# Side-chain substitutions in a nanobody designed against ribosomal protein L7A

The site on large subunit ribosomal protein L7A asks a binder to satisfy two kinds of chemistry at once. An exposed strand edge offers backbone hydrogen bonds among hydrophobic side chains, while a neighboring helix end and loop present backbone polar groups and acidic residues. All binding outcomes here are predictions from computed target–binder structures, and neither the structures nor the outcomes are measured.

Target sequence: MSSNKIGSSKIVIGAKQTLKAVTNDKALKVYIARDAEEHVTKKIIDVCKIKSINIIYVDTMKELGEMCGIDVGAATAAELK

Starting nanobody: QVQLVESGGGLVQAGGSLRLSCAASGSGGSFASMGWYRQAPGKQRELVATITSGGTITYADSVKGRFTISRDNAKNTVYLQMNSLKPEDTAVYYCRHMVRDGAIFTIYWGQGTQVTVSS

Co-folded model of the target and the binder:
């Protein structure tokens, strides 16, 4: 997520919040788990392609959840502007 | 804004122990999680241990049984007790504090404290 910076960053976690962020032009970059179901991630991917938002793929929902610091898996997350 | 004060690092011989602490102060939302990550030279930052507001504790496989994370809610401070230290535990250890305000999570990182384990 914010591996290069000392300080703070803001994120939203989950498909609903990620889609909201990309649709409202608040997403700096988007993370998507490769093992998430297509119906969860397809619309987010489509919007990111249209808006040229950088997508970073993570191998598993478990890994993405761990990167976000939560105790469950996450299908998607967005780092906010 | 949240400020993090880390302490407890240093030089120790293999088999020794250290106790790290990280105190969070200021306001940025509701406590969501606190924990420790580490970064060795030439490697990416990796999870060591975390504790969530729900009480779920997670450890990296490499530290299970040797490290113990705990939190003092009154002091908003997280501790990492590191026992049976090995040279491969040598790294800069960063405190990570996450708070939640509505749907937005804010992640704060400490400055890092060096842990060096000599053989």
């Amino acid at each position: 997520m914010s591996s290069n910076k000392i300080g703070s960053s803001k994120i939203v976690i989950g498909a609903k919040q990620t889609l909201k962020a990309v649709t409202n032009d608040k997403a700096l970059k988007v993370y998507i788990a490769r093992d998430a179901e297509e119906h969860v991630t397809k619309k987010i991917i489509d919007v990111c392609k249209i808006k040229s938002i950088n997508i970073i793929y993570v191998d598993t929902m478990k890994e993405l959840g761990e990167m976000c610091g939560i105790d469950v898996g996450a299908a998607t997350a967005a780092e906010l502007k | 804004q949240v400020q993090l004060v880390e302490s407890g690092g240093g030089l120790v011989q293999a088999g020794g122990s250290l106790r790290l602490s990280c105190a969070a102060s200021g306001s940025g939302g509701s406590f969501a999680s606190m924990g420790w990550y580490r970064q060795a030279p030439g490697k990416q930052r990796e999870l060591v241990a975390t504790i969530t507001s729900g009480g779920t504790i997670t450890y990296a496989d490499s530290v299970k049984g040797r490290f113990t994370i705990s939190r003092d809610n009154a002091k908003n401070t997280v501790y990492l007790q590191m026992n049976s230290l090995k040279p491969e535990d040598t790294a800069v250890y960063y405190c990570r504090h996450m708070v939640r305000d509505g749907a937005i999570f804010t992640i704060y990182w400490g400055q890092g404290t060096q842990v060096t384990v000599s053989s």

Numbering is sequential along each chain and follows no antibody scheme. Initially, the binder's CDR3 and adjoining framework pair with the backbone of target G7, S9 and I11, and CDR2 meets target D71. Every substitution is in the binder, and each variant is built on and compared with the running best.

## Variant 1

R to W at position 96 and T to V at position 106, both in CDR3, give a large predicted loss. Originally, R96 hydrogen-bonds to the backbone of target M67 and C68, and T106 to target K10. The variant has no reliable modeled pose. Losing these polar contacts is a plausible cause, though the substitutions cannot be judged separately.

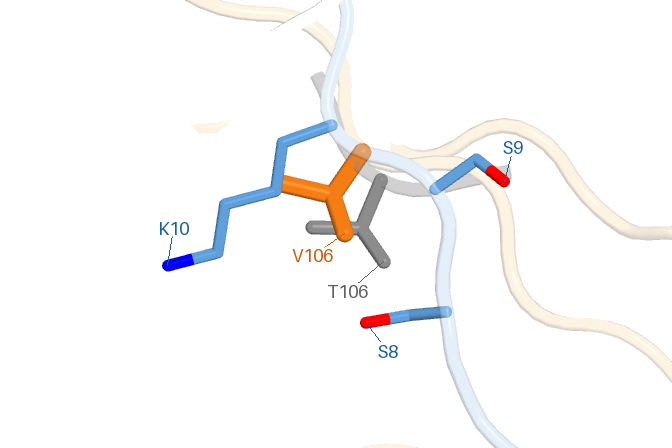
T to V at binder position 106 near target S8, S9 and K10, with the old side chain gray, the new one orange and target residues blue. In every panel, a dashed line is a polar contact in that particular model; the discussion ignores those that don't recur across predictions.

## Variant 2

A to V at position 103 in CDR3 is expected to help. Both residues rest against target Q17, on a helix, so valine's extra methyl groups may simply cover it better. This variant becomes the running best.

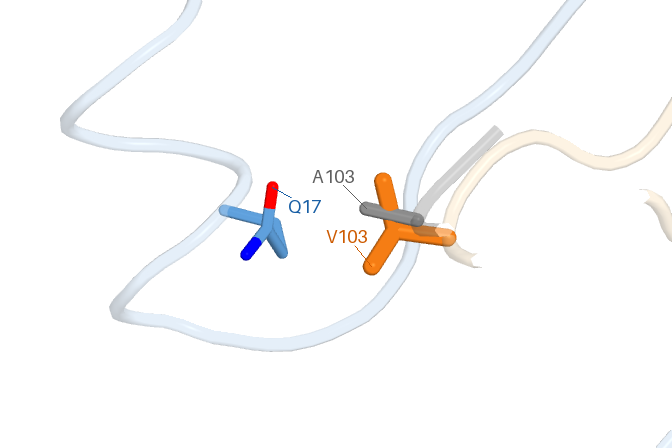
A to V at position 103, beside target Q17.

## Variant 3

S to T at position 30 in CDR1 leaves predicted affinity about level. Neither residue makes lasting contact with the target, and S30 stays.

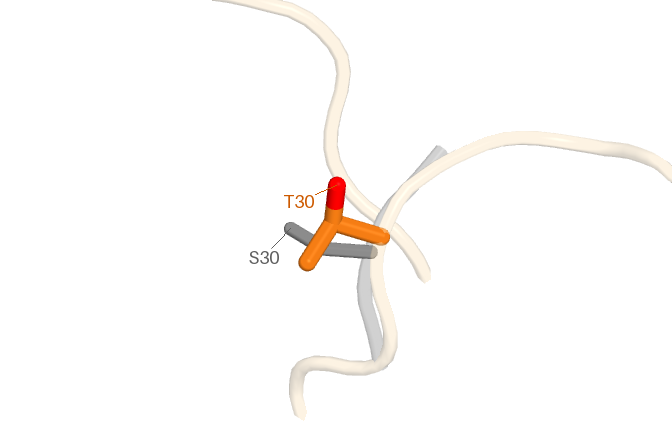
S to T at position 30, with no target residue near enough to show.

## Variant 4

With I to V at both positions 104 and 107 in CDR3, predicted affinity is lower. Residue 104 still meets target K10 but no longer reaches L80. Residue 107 keeps its backbone pairing with target S9 but loses contact with I11. The shorter side chains probably bury less hydrophobic surface, and both isoleucines stay.

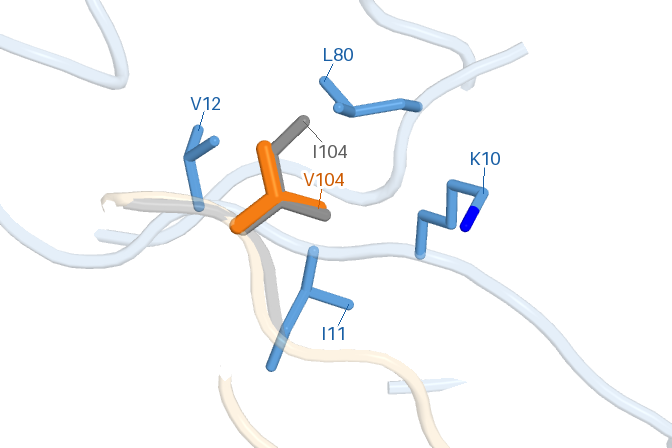
I to V at position 104, with target K10, I11, V12 and L80.

## Variant 5

R to V at position 96, together with V to I at position 103, comes out far behind in the prediction. The model cannot place this binder with confidence, so the fate of the contact between residue 103 and target Q17 is unknown. Valine cannot reproduce the hydrogen bond from R96 to the target M67 backbone. As in variant 1, suspicion falls on the missing arginine without isolating it.

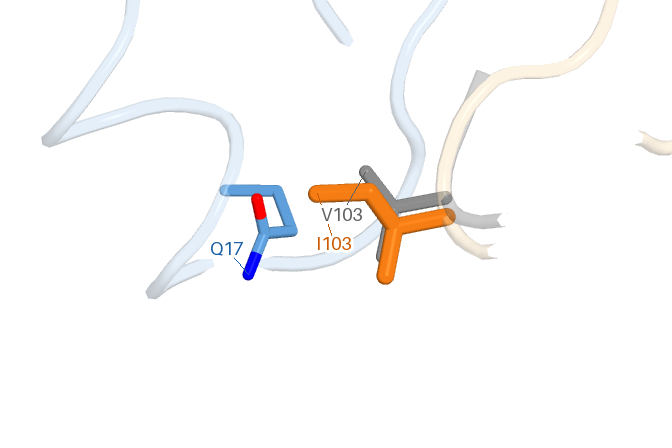
V to I at position 103, beside target Q17.

## Variant 6

S to I at position 33 in CDR1 and T to S at position 52 in CDR2 are expected to hurt badly. Residue 33 moves from target G69 to I70, and residue 52 gives up its hydrogen bond and packing with target D71. The whole pose shifts: binder R96 gains a bond to the target C68 backbone, but several other CDR3 contacts disappear. Crowding at 33, weaker anchoring at 52, or both may be responsible.

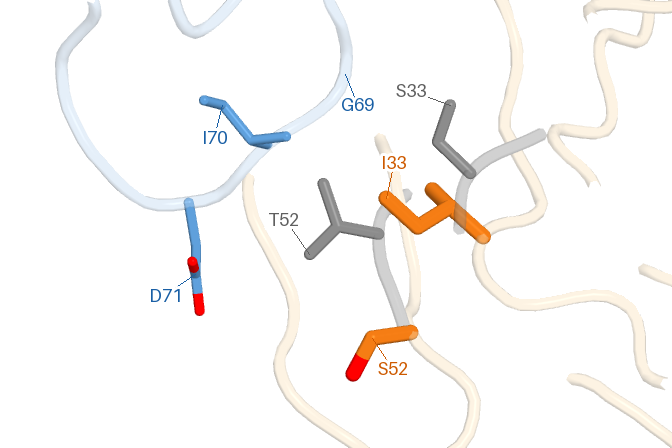
S to I at position 33 and T to S at position 52, with target G69, I70 and D71.

## Variant 7

S to T at position 33 alone produces a predicted loss. Threonine keeps serine's contact with target G69 and adds a hydrogen bond to its backbone, so the contacts do not explain the result. S33 is retained.

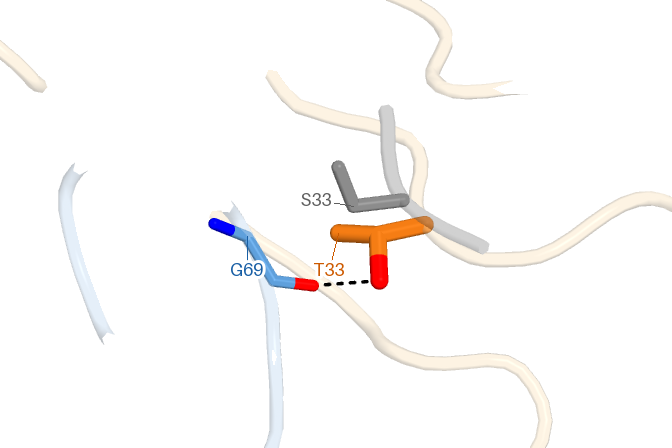
S to T at position 33, beside target G69.

## Variant 8

T to H at position 52 and F to Y at position 105 in CDR3 come out ahead in the prediction. Residue 52 trades its hydrogen bond to target D71 for one to the G69 backbone, and rests on both I70 and D71. Y105 keeps the backbone pairing with target I11 and contact with I13, but loses packing against I11 and I70.

Elsewhere, binder S33 and framework Y37 form hydrogen bonds to the target backbone at G69 and E66, respectively. A better fit along the loop may underlie the gain, but neither substitution is tested alone. Both enter the running best.

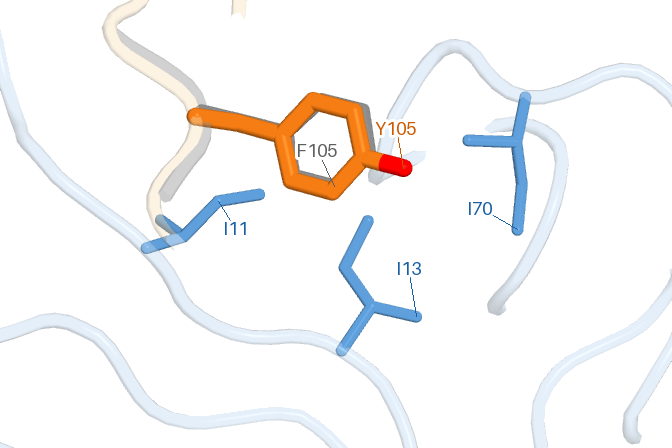
F to Y at position 105, with target I11, I13 and I70.

## Variant 9

I to Y at position 104 and I to R at position 107 lower predicted affinity. Y104 adds target V12 to its contacts with K10 and L80. R107 preserves the strand pairing and I11 contact, adding a hydrogen bond to target S9 and a salt bridge to E79.

Binder T106, however, loses its bond to target K10, and R96 exchanges the target C68 backbone for that of E66. Removing water from a charged side chain may cost more than the new contacts return. Neither substitution is kept.

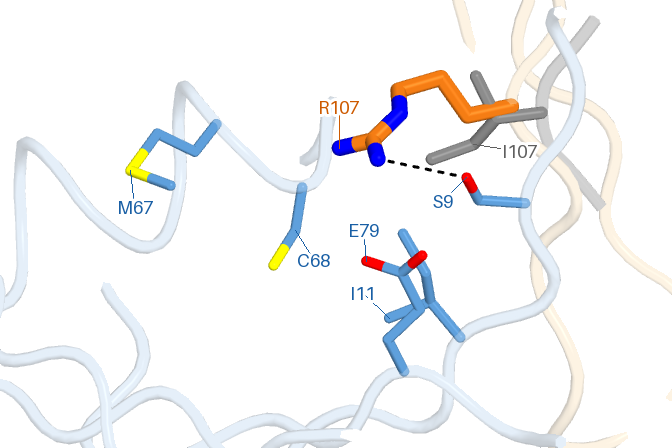
I to R at position 107, with target S9, I11, M67, C68 and E79.

## Variant 10

V to F at position 103 makes little difference to the prediction. The ring lies against target Q17 as valine does and finds no further partner, suggesting that extra bulk is tolerated but unrewarded. V103 stays.

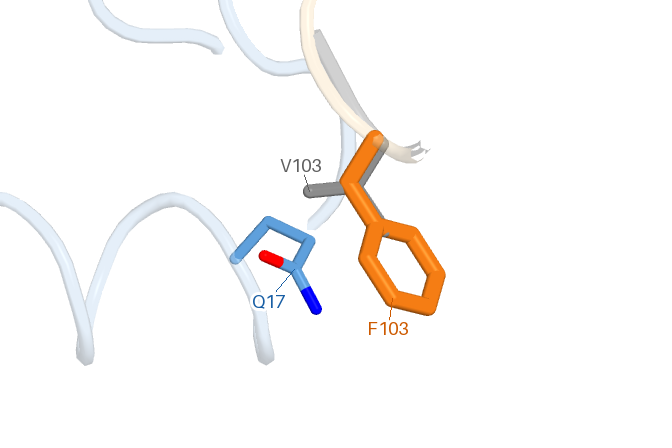
V to F at position 103, beside target Q17.

## Variant 11

Predicted affinity is lower with H to Q at position 52. Glutamine contacts target G69, I70 and D71, hydrogen-bonding to the backbone of the latter two instead of G69. Binder S33 and Y37 lose their bonds to the target backbone, although M98 and Y105 gain packing. The rigid histidine ring may support the surrounding polar contacts better than a flexible amide, and it is retained.

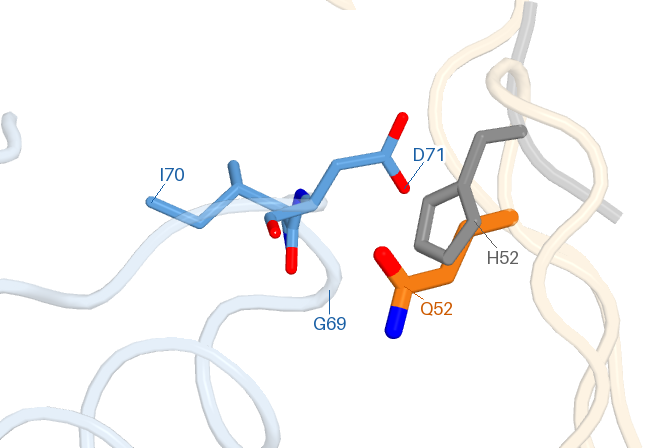
H to Q at position 52, with target G69, I70 and D71.

## Variant 12

V to I at position 103 with Y to D at position 105 gives a large predicted loss. No dependable pose emerges. Aspartate replaces a ring lying on target I13 with a charge, a likely mismatch for that hydrophobic surface. Position 103 accepts both valine and phenylalanine against target Q17, which points toward D105, but I103 is never tested alone.

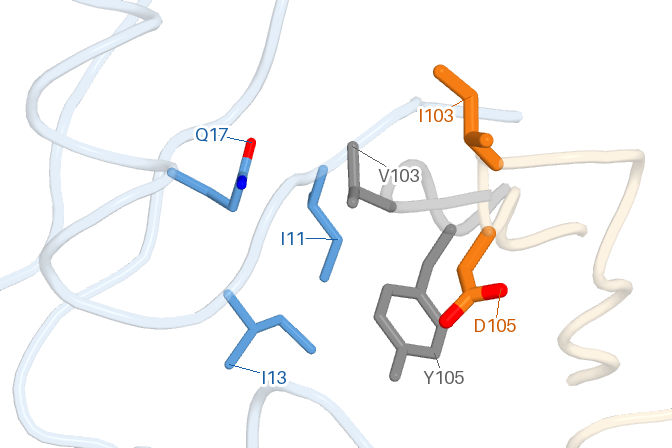
V to I at position 103 and Y to D at position 105, overlaid on the earlier design's pose with target I11, I13 and Q17.

## Variant 13

A to V at position 32 in CDR1 and M to V at position 98 in CDR3 bring a predicted gain. A32 has no persistent target contact, whereas V32 grazes target G69 and I70. M98 rests on target G69, while V98 only brushes C68 and G69.

The clearer changes lie elsewhere. Target E66 gains a side-chain hydrogen bond from binder Y37, packing from framework L47 and a backbone bond from R96. Meanwhile, binder T56 loses its hold on target D71, and R96 its bond to C68. The valines may act indirectly, letting the binder settle against the helix. Both are carried forward.

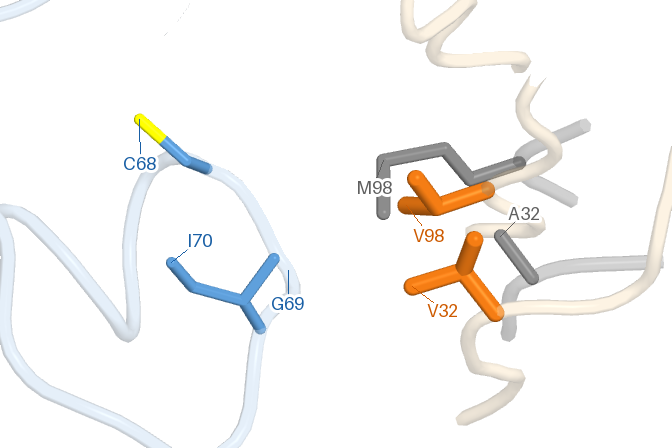
A to V at position 32 and M to V at position 98, with target C68, G69 and I70.

## Variant 14

Y to F at position 105 and I to H at position 107 are about neutral in the prediction. F105 matches tyrosine, which in the running best contacts target I11, I13 and I70. H107 keeps isoleucine's packing on target I11 and C68 and adds a hydrogen bond to the C68 backbone, while binder Y37 loses its bond to the target E66 backbone. These changes may offset each other, and the running best stands.

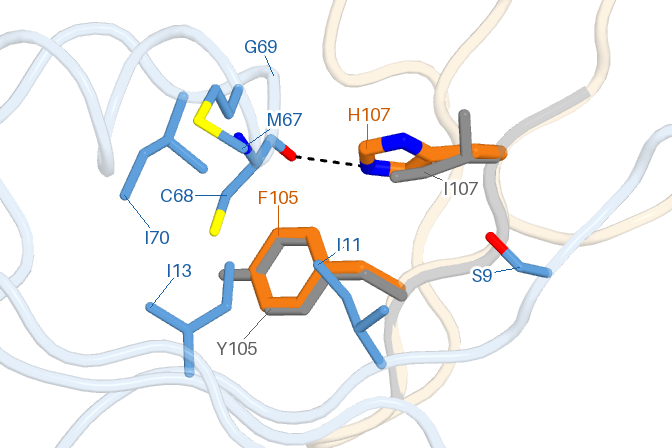
Y to F at position 105 and I to H at position 107, with target residues including S9, I11, I13, C68 and I70.

## Variant 15

Y to W at position 105 combined with I to T at position 107 is expected to hurt. Tryptophan keeps tyrosine's contacts, but T107 retains only the backbone pairing with target S9, losing I11 and C68. Binder Y37 also stops hydrogen-bonding to target E66, while Q111 picks up target I6. As in variant 4, residue 107 may be too short, though the larger ring could contribute. The pair is not kept.

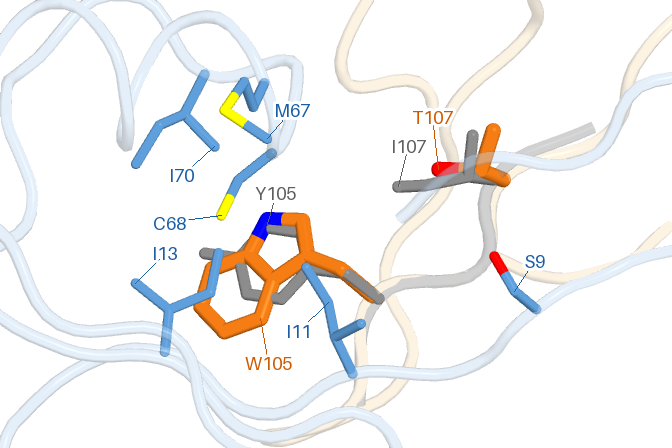
Y to W at position 105 and I to T at position 107, with target residues including S9, I11, I13, C68 and I70.

## Variant 16

R to Q at position 96 falls behind in the prediction. Arginine hydrogen-bonds to the backbone of target E66 and M67, whereas glutamine reaches only M67, and binder Y37 loses its bond to the E66 side chain. A long, positive side chain probably suits the exposed carbonyls at this helix end, consistent with variants 1 and 5. R96 stays.

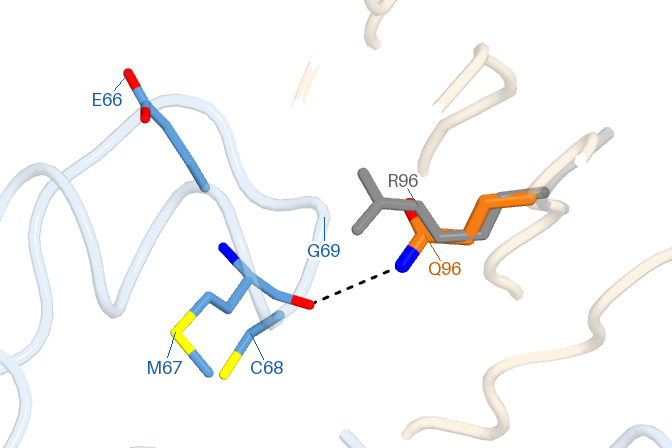
R to Q at position 96, with target E66, M67, C68 and G69.

## Variant 17

S to T at position 33, now on the current running best, again lowers predicted affinity. The hydrogen bond to the target G69 backbone survives, but binder Y37 and L47 lose contact with target E66. The added methyl group may disturb how the binder seats, so serine remains.

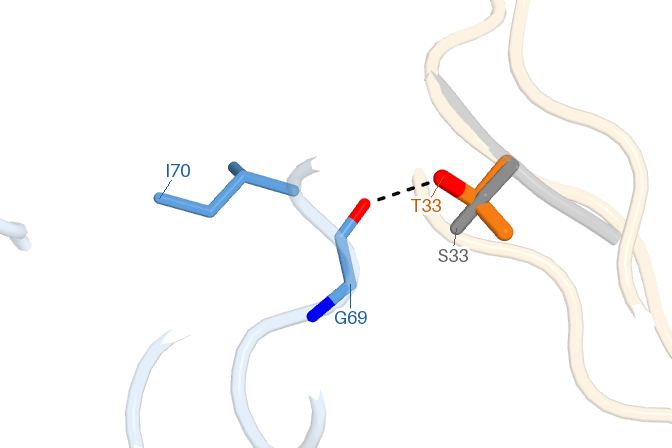
S to T at position 33, with target G69 and I70.

## Variant 18

For T to I at position 56 in CDR2, predicted affinity is essentially unchanged. Threonine only skims target D71, and isoleucine lies more firmly against it. Hydrocarbon contact with a charged residue probably offers little, and T56 stays.

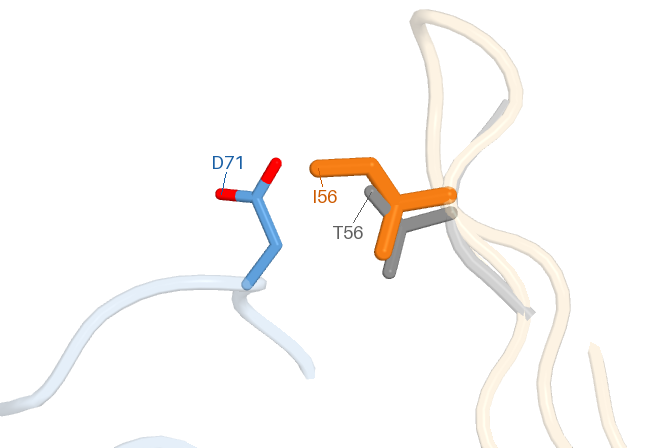
T to I at position 56, beside target D71.

## Variant 19

S to G at position 33 and H to T at position 52 produce a large predicted loss. Glycine cannot make serine's hydrogen bond to the target G69 backbone, and T52 loses histidine's contact with target I70. Binder T52 and T56 regain bonds to target D71, and T106 to K10, but Y37 and L47 detach from target E66. The restored bonds apparently do not compensate, and neither substitution is kept.

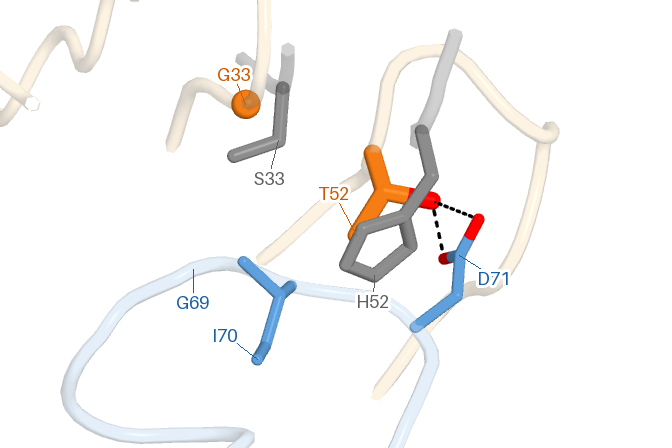
S to G at position 33 and H to T at position 52, with target G69, I70 and D71.

## What the predictions favor

The overall best is variant 13, which differs from the start at V32, H52, V98, V103 and Y105. Its predicted affinity is much higher, and its interface is modeled with confidence.

Final nanobody: QVQLVESGGGLVQAGGSLRLSCAASGSGGSFVSMGWYRQAPGKQRELVATIHSGGTITYADSVKGRFTISRDNAKNTVYLQMNSLKPEDTAVYYCRHVVRDGVIYTIYWGQGTQVTVSS

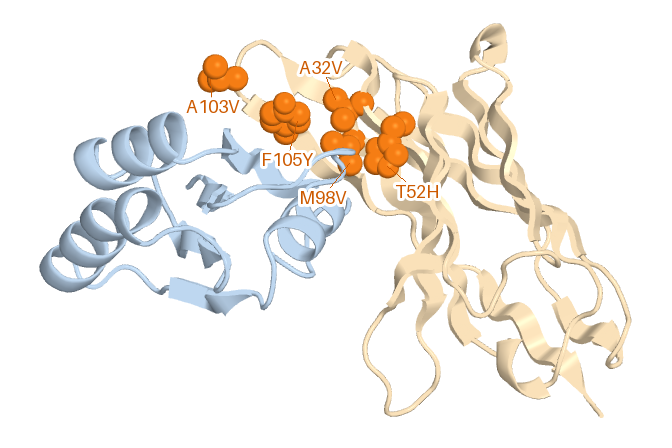
The final complex, with the target pale blue, the binder pale orange and side chains that differ from the start as orange spheres.

Along the target strand, the predictions favor backbone pairing through binder residues 105, 107 and 109, with enough side chain to cover the nearby hydrophobic surface. That means isoleucine at 104 reaching target L80, tyrosine or phenylalanine at 105 over I11, I13 and I70, and isoleucine or possibly histidine at 107 against I11 and C68. Valine at 103 suffices for target Q17.

At the helix end and loop, they favor binder R96 for the target E66 and M67 backbone, a small serine at 33 for G69, and histidine at 52 against I70 and D71. Valines at 32 and 98, supported only as a pair, accompany closer contact of framework Y37 and L47 with target E66.

The predictions discourage replacing R96, changing the size of S33 and shortening residues 104 or 107. Variants with a charge at 105 or 107 also fare worse, although each carries a second substitution. An added hydrogen bond or salt bridge is not enough to expect a gain, especially when contacts elsewhere give way.